Scientist: The target is a DksA/TraR C4-type zinc finger domain-containing protein from Nocardioides, and the starting design is an 84-residue minibinder.

Target: MRVSHQLDQQSPDHSTDHFADLLAEAEQTRRNQLAGLPPDTSLVSAAHRASVTRILNSILAAQARLNAGTYGLCDDCKHEIDNRSLRARPWTTLCDPCIRR

Starting binder: ESERERQERERAQDLEILMRAFRRAYRAARRVRGSRRTIRQLRQLLRRMRQILDKLRDRDDYRYEFREFERLQKQLEELIRRSR

The predicted pose of the binder on its target:
Amino acid sequence: MRVSHQLDQQSPDHSTDHFADLLAEAEQTRRNQLAGLPPDTSLVSAAHRASVTRILNSILAAQARLNAGTYGLCDDCKHEIDNRSLRARPWTTLCDPCIRR
Amino acid sequence: ESERERQERERAQDLEILMRAFRRAYRAARRVRGSRRTIRQLRQLLRRMRQILDKLRDRDDYRYEFREFERLQKQLEELIRRSR
């Protein structure tokens, strides 16, 4: 029976793969939202587009951090963000203590 | 400015825009003279918009609420326009 070297390169159950999947789904959702928005004609519709765009940018930045190996660190205090928070909002950049400050 | 402070400022800006839109819609709807059915429909739209604003004060995630508020606002504005 041959031994496959490729099993050591990727594991489908690693937490990195899980968060990558969550971020990709969130990215697709936000791109679909932006594609479905009409041209801006009011302050409310502009705020809506800006809000979705800010979330999309946060998702893209989280994907970059995941690829760079720095994912999951709080931007303010630099401690690890709790996994429950990351599963609920994988693009979050703040831990609960810093949100509450 | 910390990341928390930046996120809070952006959230407050979004809520203020929606509150202004709601107040304007409320004032315009009160001036409408029309059938009892039309007035009931306007009240229902305003109540649903207010319920969304109340949820937004308690939430960090605006994913659904912005879209639903905008949909209701467009329906209300169209009903007002047809009633003038």
């Amino acid at each position: 029976m041959r031994v496959s070297h490729q099993l050591d390169q990727q594991s489908p159950d690693h937490s990195t793969d899980h968060f990558a999947d969550l971020l990709a789904e969130a990215e697709q959702t936000r791109r679909n939202q932006l594609a479905g928005l009409p041209p801006d004609t009011s302050l409310v519709s502009a705020a809506h587009r800006a809000s979705v765009t800010r979330i999309l940018n946060s998702i893209l930045a989280a994907q970059a951090r995941l690829n760079a190996g720095t994912y999951g660190l709080c931007d303010d205090c630099k401690h690890e963000i709790d996994n429950r928070s990351l599963r609920a909002r994988p693009w979050t950049t703040l831990c609960d203590p810093c949100i509450r400050r | 400015e910390s990341e928390r402070e930046r996120q809070e400022r952006e959230r407050a800006q979004d809520l203020e825009i929606l509150m202004r839109a709601f107040r304007r819609a409320y004032r315009a709807a009160r001036r409408v003279r029309g059938s009892r059915r039309t007035i009931r429909q306007l009240r229902q739209l305003l109540r649903r918009m207010r319920q969304i604003l109340d949820k937004l004060r308690d939430r960090d995630d605006y994913r659904y609420e912005f879209r639903e508020f905008e949909r209701l606002q467009k329906q209300l504005e169209e009903l007002i326009r047809r009633s003038r």

What is the site like?

Colleague: It spans a helical surface, including the target's Arg30, Val44, His48 and Arg54, and a patch around its Asp75, Asp76, Arg89, Thr93 and Arg101. The binder uses mainly its first and third helices. All structures and binding effects here are model predictions, so experiments might disagree.

Scientist: With the starting design as the reference, what do the binder replacements E3A and D58H do?

Colleague: The variant ranks about level, so the reference stays. In helix 1, Ala3 drops Glu3's contacts with the target's Asp76, Thr93 and Leu94, but also removes a negative charge beside Asp75, which may compensate. Position 58, in helix 2, has no lasting target contact either way.

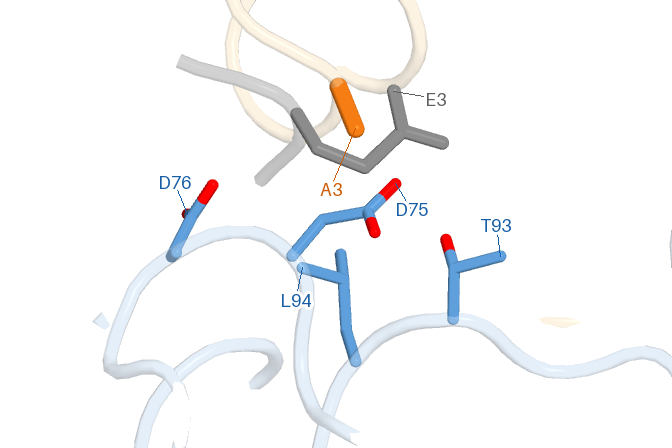
E3A is shown with the target's Asp75, Asp76, Thr93 and Leu94, with the old side chain gray, the new one orange and target residues blue. Here and below, any dashes link polar atoms that lie close in one sampled model; the description keeps to bonds found in a majority of the models.

Scientist: And S2R with R4Q?

Colleague: That pair is predicted to bind worse, with no reliable placement on the target. The binder's Ser2 only grazes Asp76, but its Arg4 hydrogen bonds to the target backbone at Cys98 and Arg101. The shorter glutamine may not reach.

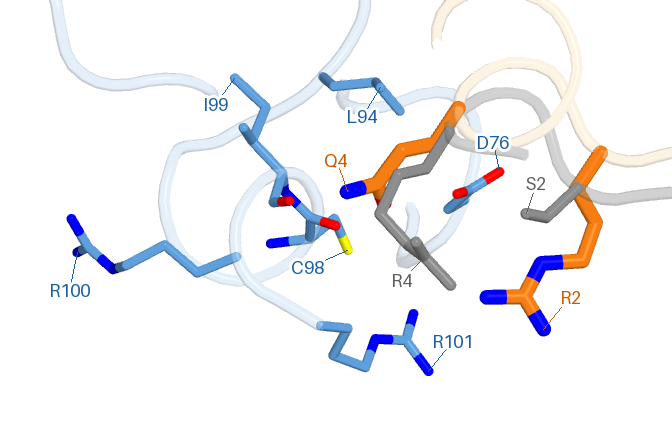
R4Q and S2R are laid onto the earlier pose near the target's Asp76, Cys98 and Arg101.

Scientist: What about D14Y and F66Y?

Colleague: Predicted affinity is lower, and the pose is uncertain. Tyrosine cannot keep the salt bridge from the binder's Asp14 to the target's Arg54. In helix 3, it adds a hydroxyl where Phe66 rests against the target's Ala47, His48 and Ser51. Either could matter.

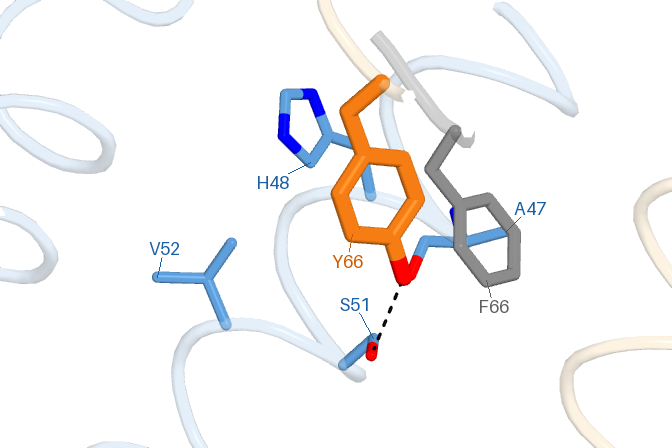
F66Y appears with the target's Ala47, His48 and Ser51.

Scientist: How do E10D, A21S and F66K fare?

Colleague: They are expected to hurt, and no dependable pose emerges. The binder's Glu10, which pairs with Arg54, gets shorter, and its Ala21, at the edge of Val44, turns polar. Lys66 brings a charge to a spot that may prefer a nonpolar group.

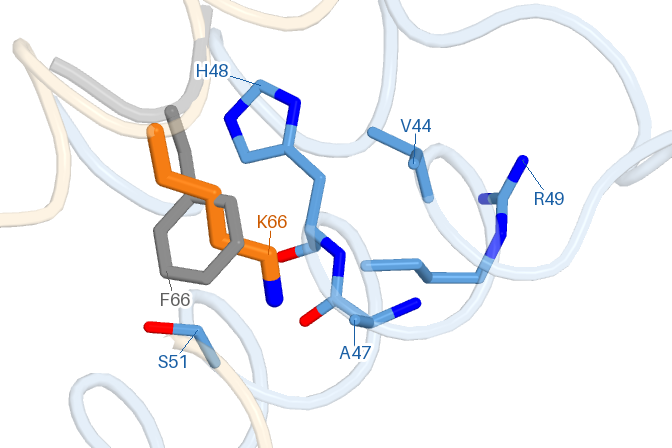
F66K is laid onto the earlier pose beside the target's Ala47, His48 and Ser51.

Scientist: Suppose the replacements are E10R, D60V and R67P.

Colleague: The variant ranks lower, without a trustworthy pose. The binder's Arg10 could repel Arg54, and proline could distort helix 3 where Arg67 leans on His48. The loop residue Asp60 only brushes the target's Arg89 to begin with.

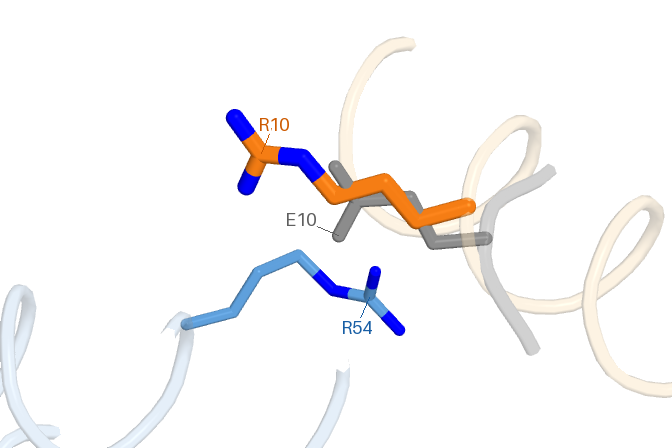
E10R is drawn with the target's Arg54.

Scientist: What happens with E10D, I17V and E70F?

Colleague: They are predicted to destabilize the complex, leaving its arrangement unclear. Besides shortening Glu10, they trim the binder's Ile17, which lies against the target's Leu43, Val44 and Ala47. Phenylalanine also cannot make Glu70's hydrogen bond to the target's His48.

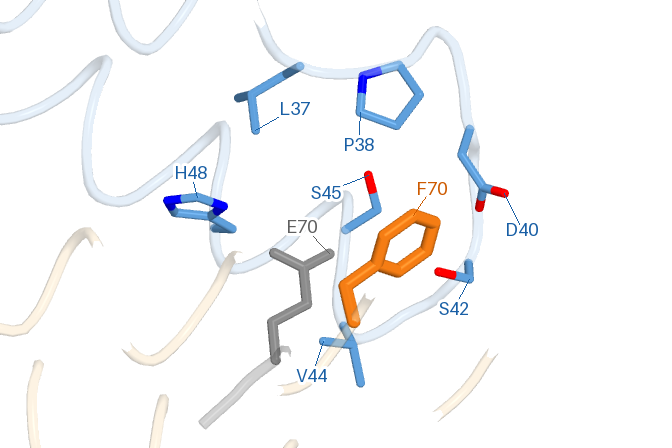
E70F is shown near the target's Val44, Ser45 and His48.

Scientist: And Q7E, R67I and Q73V?

Colleague: Binding is predicted to be worse, with the pose unresolved. The binder's Gln7 hydrogen bonds to Thr93, and glutamate's side chain can accept such bonds but not donate them. Isoleucine and valine, beside His48 and Val44, also suit a helix less well. Their effects cannot be separated.

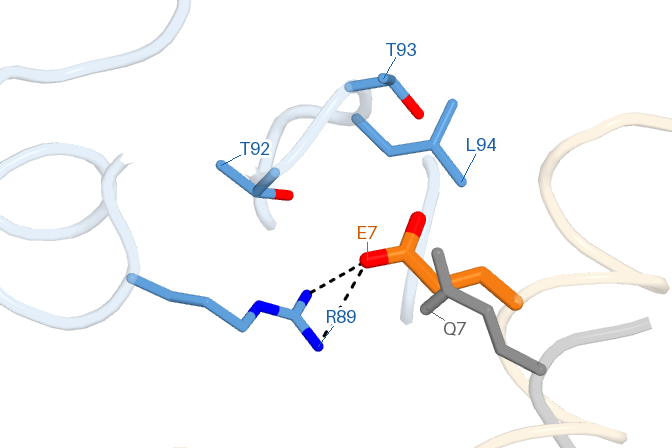
Q7E appears with the target's Arg89, Thr93 and Leu94.

Scientist: What do R63E, R67G and Q73E do?

Colleague: Predicted affinity is far higher, and this variant becomes the reference. In helix 3, Arg63 sits close to the target's Arg30, positive against positive. Glu63 instead forms a salt bridge with it and packs against Ile55. The binder's loop residue Asp61 also gains a salt bridge to Arg89. Gly67 gives up most of the His48 contact, and position 73 still just skims Val44. The charge reversal is the likeliest explanation, though it never appears alone.

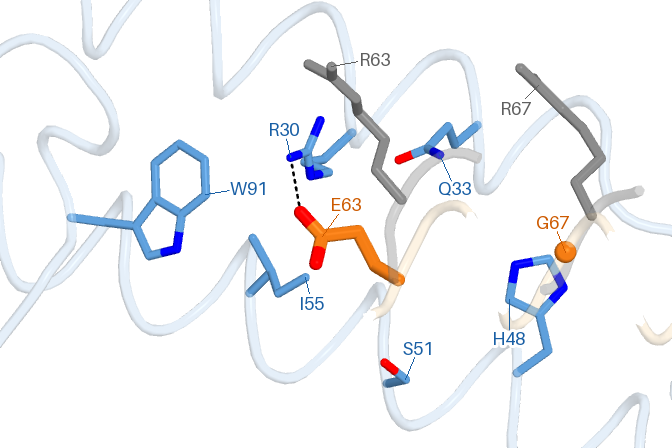
R63E and R67G are drawn with the target's Arg30, His48 and Ile55.

Scientist: From there, what about E8W, D61E and E70F?

Colleague: The variant ranks lower. Glu61 keeps the charge but loses the salt bridge to Arg89, suggesting that length matters. Phe70 rests on Val44 and His48 without the hydrogen bond, and Trp8 lacks even Glu8's faint contact with Arg101.

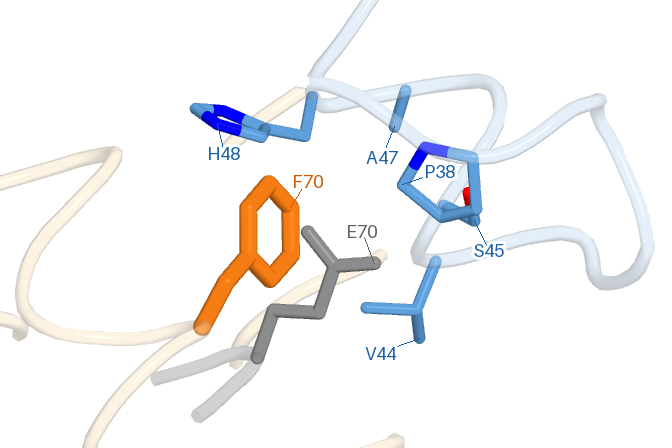
E70F is shown with the target's Val44, Ser45 and His48.

Scientist: And Q7F with E70Y?

Colleague: They are predicted to bind much worse. Phe7 loses the hydrogen bond to Thr93 and finds no stable partner, while the binder's Glu3 and Arg4 lose their backbone hydrogen bonds with Asp76. Tyr70 bonds to the target's Asp40 in place of His48, which apparently does not compensate.

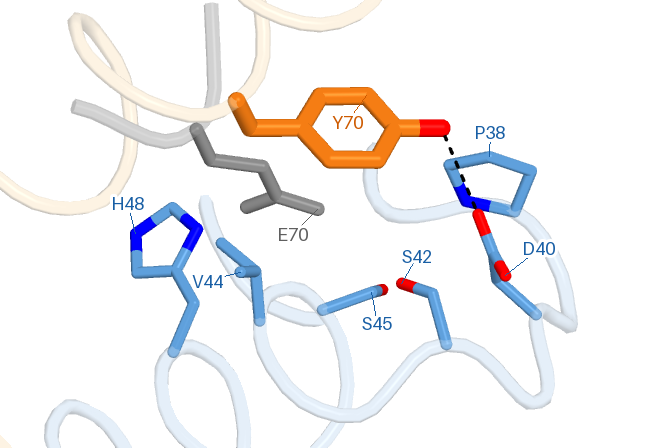
E70Y appears with the target's Asp40, Ser45 and His48.

Scientist: What comes of E3H and R4M?

Colleague: They are expected to hurt badly, and the binder has no convincing pose. The reference's Glu3 and Arg4 hold the start of helix 1 against Asp76, Leu94, Cys98 and Arg101. Methionine is long but lacks arginine's hydrogen-bonding tip, a plausible cause.

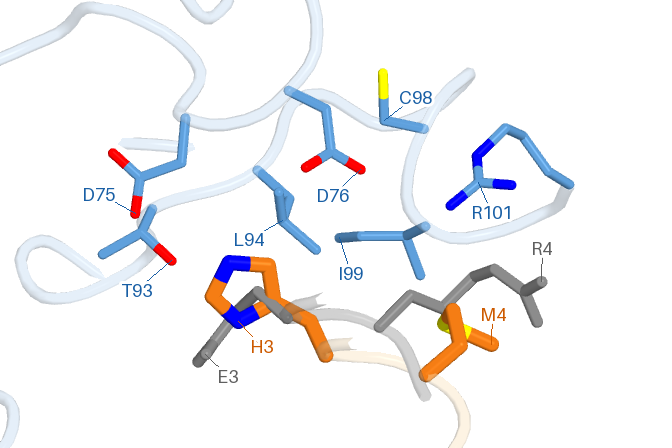
R4M and E3H are drawn with the target's Asp76, Leu94, Cys98 and Arg101.

Scientist: How about E3Y, R4V and E73F?

Colleague: Predicted affinity is far lower, again with no reliable pose. Val4 has neither arginine's reach nor its polar tip, while Tyr3 and Phe73 add bulk near Asp75 and Val44. Every variant lacking Arg4 loses its pose, though each carries other replacements.

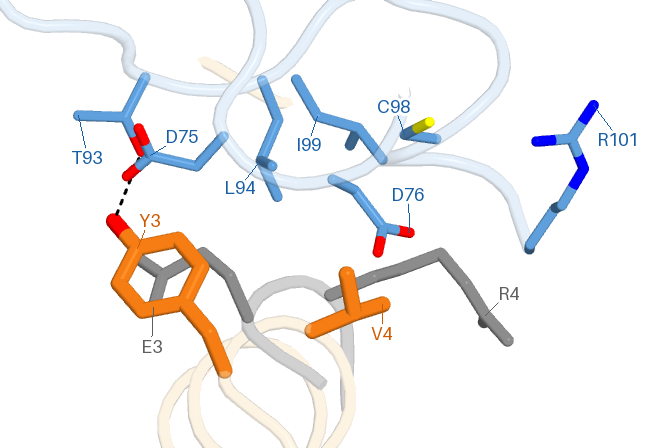
R4V and E3Y are shown with the target's Asp75, Asp76, Cys98 and Arg101.

Scientist: What about E10N and L45I?

Colleague: This pair is predicted to bind better and becomes the reference. Asn10 still lies against Arg54 but gives up the salt bridge, so that bridge seems dispensable. The binder's position 45, in helix 2, makes no persistent target contact before or after. The contacts do not explain the gain.

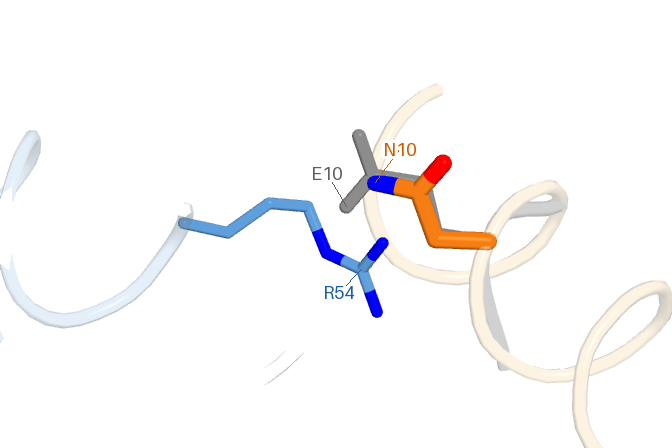
E10N appears beside the target's Arg54.

Scientist: And S2T with F66L?

Colleague: They are predicted to stabilize the complex, so the reference now includes both. Thr2 packs against Asp76, which serine only grazes. Leu66 keeps Ala47 and His48 but leaves Ser51. In the binder's loop, Asp60 settles against Arg89, while Asp61 meets Ile55 and hydrogen bonds to Trp91. The hydrogen bonds from Glu3 to Thr93 and Glu70 to His48 disappear. Perhaps the smaller nonpolar leucine lets the loop sit closer.

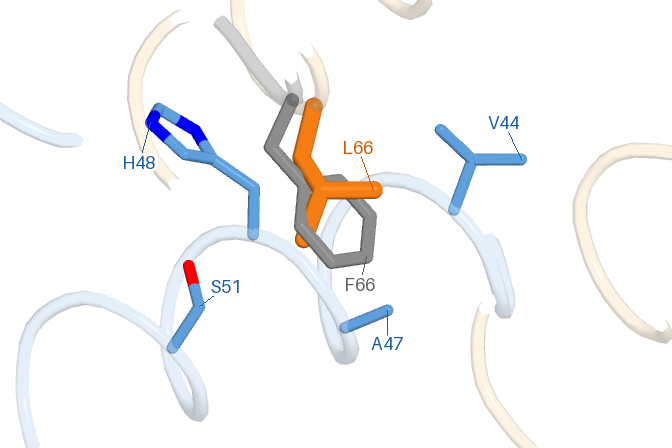
F66L is drawn with the target's Ala47, His48 and Ser51.

Scientist: What do E3A and D60P do?

Colleague: The variant ranks lower. Pro60 still touches Arg89, and Ala3 retains Asp76 and Leu94 but leaves Asp75. The binder's Thr2 also comes off Asp76, and its Gln7 loses the bond to Thr93. The start of helix 1 may loosen, although E3A is tolerated alongside D58H in the starting design.

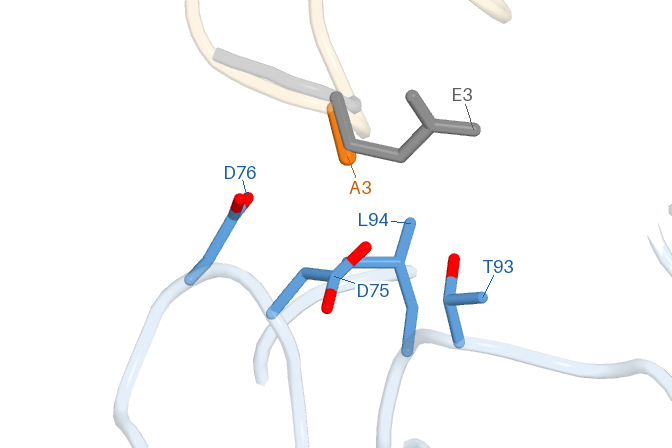
E3A is shown with the target's Asp75, Asp76, Thr93 and Leu94.

Scientist: And I17V with D60P?

Colleague: Predicted affinity is essentially unchanged, so the reference stays. Val17 keeps Leu43 and Val44, and Pro60 keeps Arg89, though the binder's Leu66 slips off Ala47. Both seem tolerated, which points toward E3A as the cost in the previous variant.

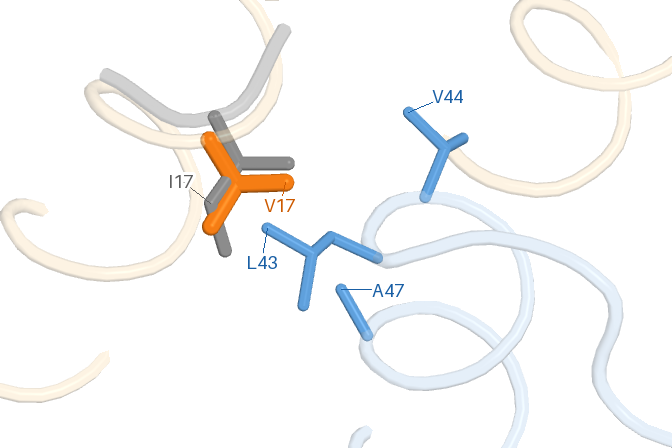
I17V appears with the target's Leu43, Val44 and Ala47.

Scientist: What about Q7M with I17V?

Colleague: That combination is expected to hurt. Val17 packs as before, but Met7 trades the Thr93 hydrogen bond for glancing contacts with Arg89 and Leu94. The binder also loses Glu3's contact with Asp75 and the hydrogen bonds from Asp61 to Trp91 and Tyr62 to Arg54, while Glu70 regains His48. Since I17V is tolerated with D60P, Q7M is the likelier cause.

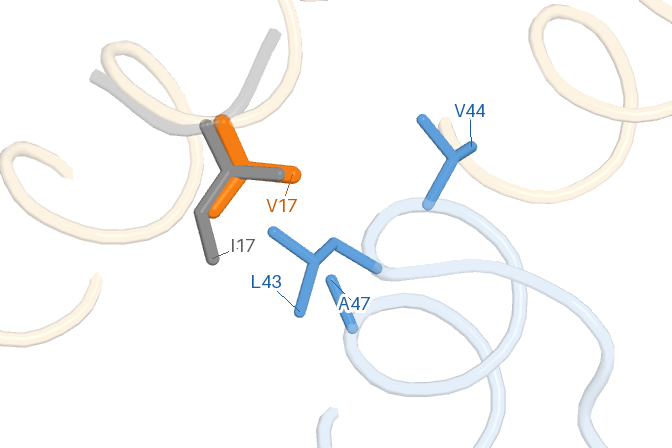
I17V is drawn beside the target's Leu43, Val44 and Ala47.

Scientist: Which design is best overall?

Colleague: The one carrying S2T, E10N, L45I, R63E, F66L, R67G and Q73E. It is predicted to bind far better than the start, with a confidently modelled interface.

Final binder: ETERERQERNRAQDLEILMRAFRRAYRAARRVRGSRRTIRQLRQILRRMRQILDKLRDRDDYEYELGEFERLEKQLEELIRRSR

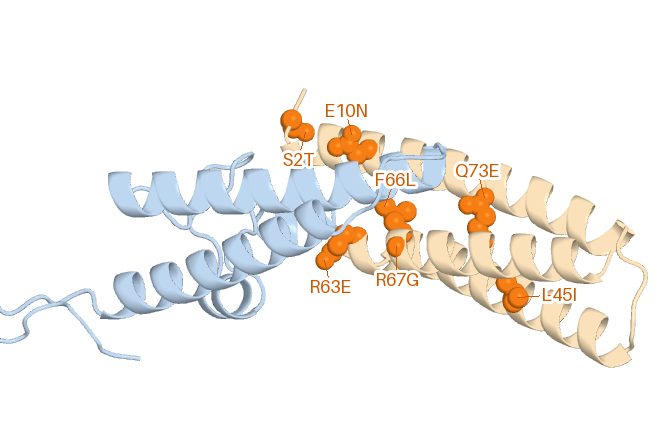
The whole final complex shows the target in pale blue and the binder in pale orange, with side chains that differ from the start as orange spheres.

Scientist: So what does this target want from a binder?

Colleague: The predictions favor acidic side chains facing its arginines: the binder's Glu63 at Arg30, Asp61 at Arg89 and Asp14 at Arg54, with neutral Asn10 sufficient alongside. They favor Arg4 reaching the target backbone at Cys98 and Arg101, and Gln7 bonding to Thr93. Moderately sized nonpolar residues at binder positions 17, 18 and 66 suit the surface from Leu43 to His48.

Judging from variants with several replacements, they argue against a positive charge facing Arg30, replacing Arg4 or Gln7, lengthening Asp61, lysine or tyrosine at position 66, and aromatic rings at position 70.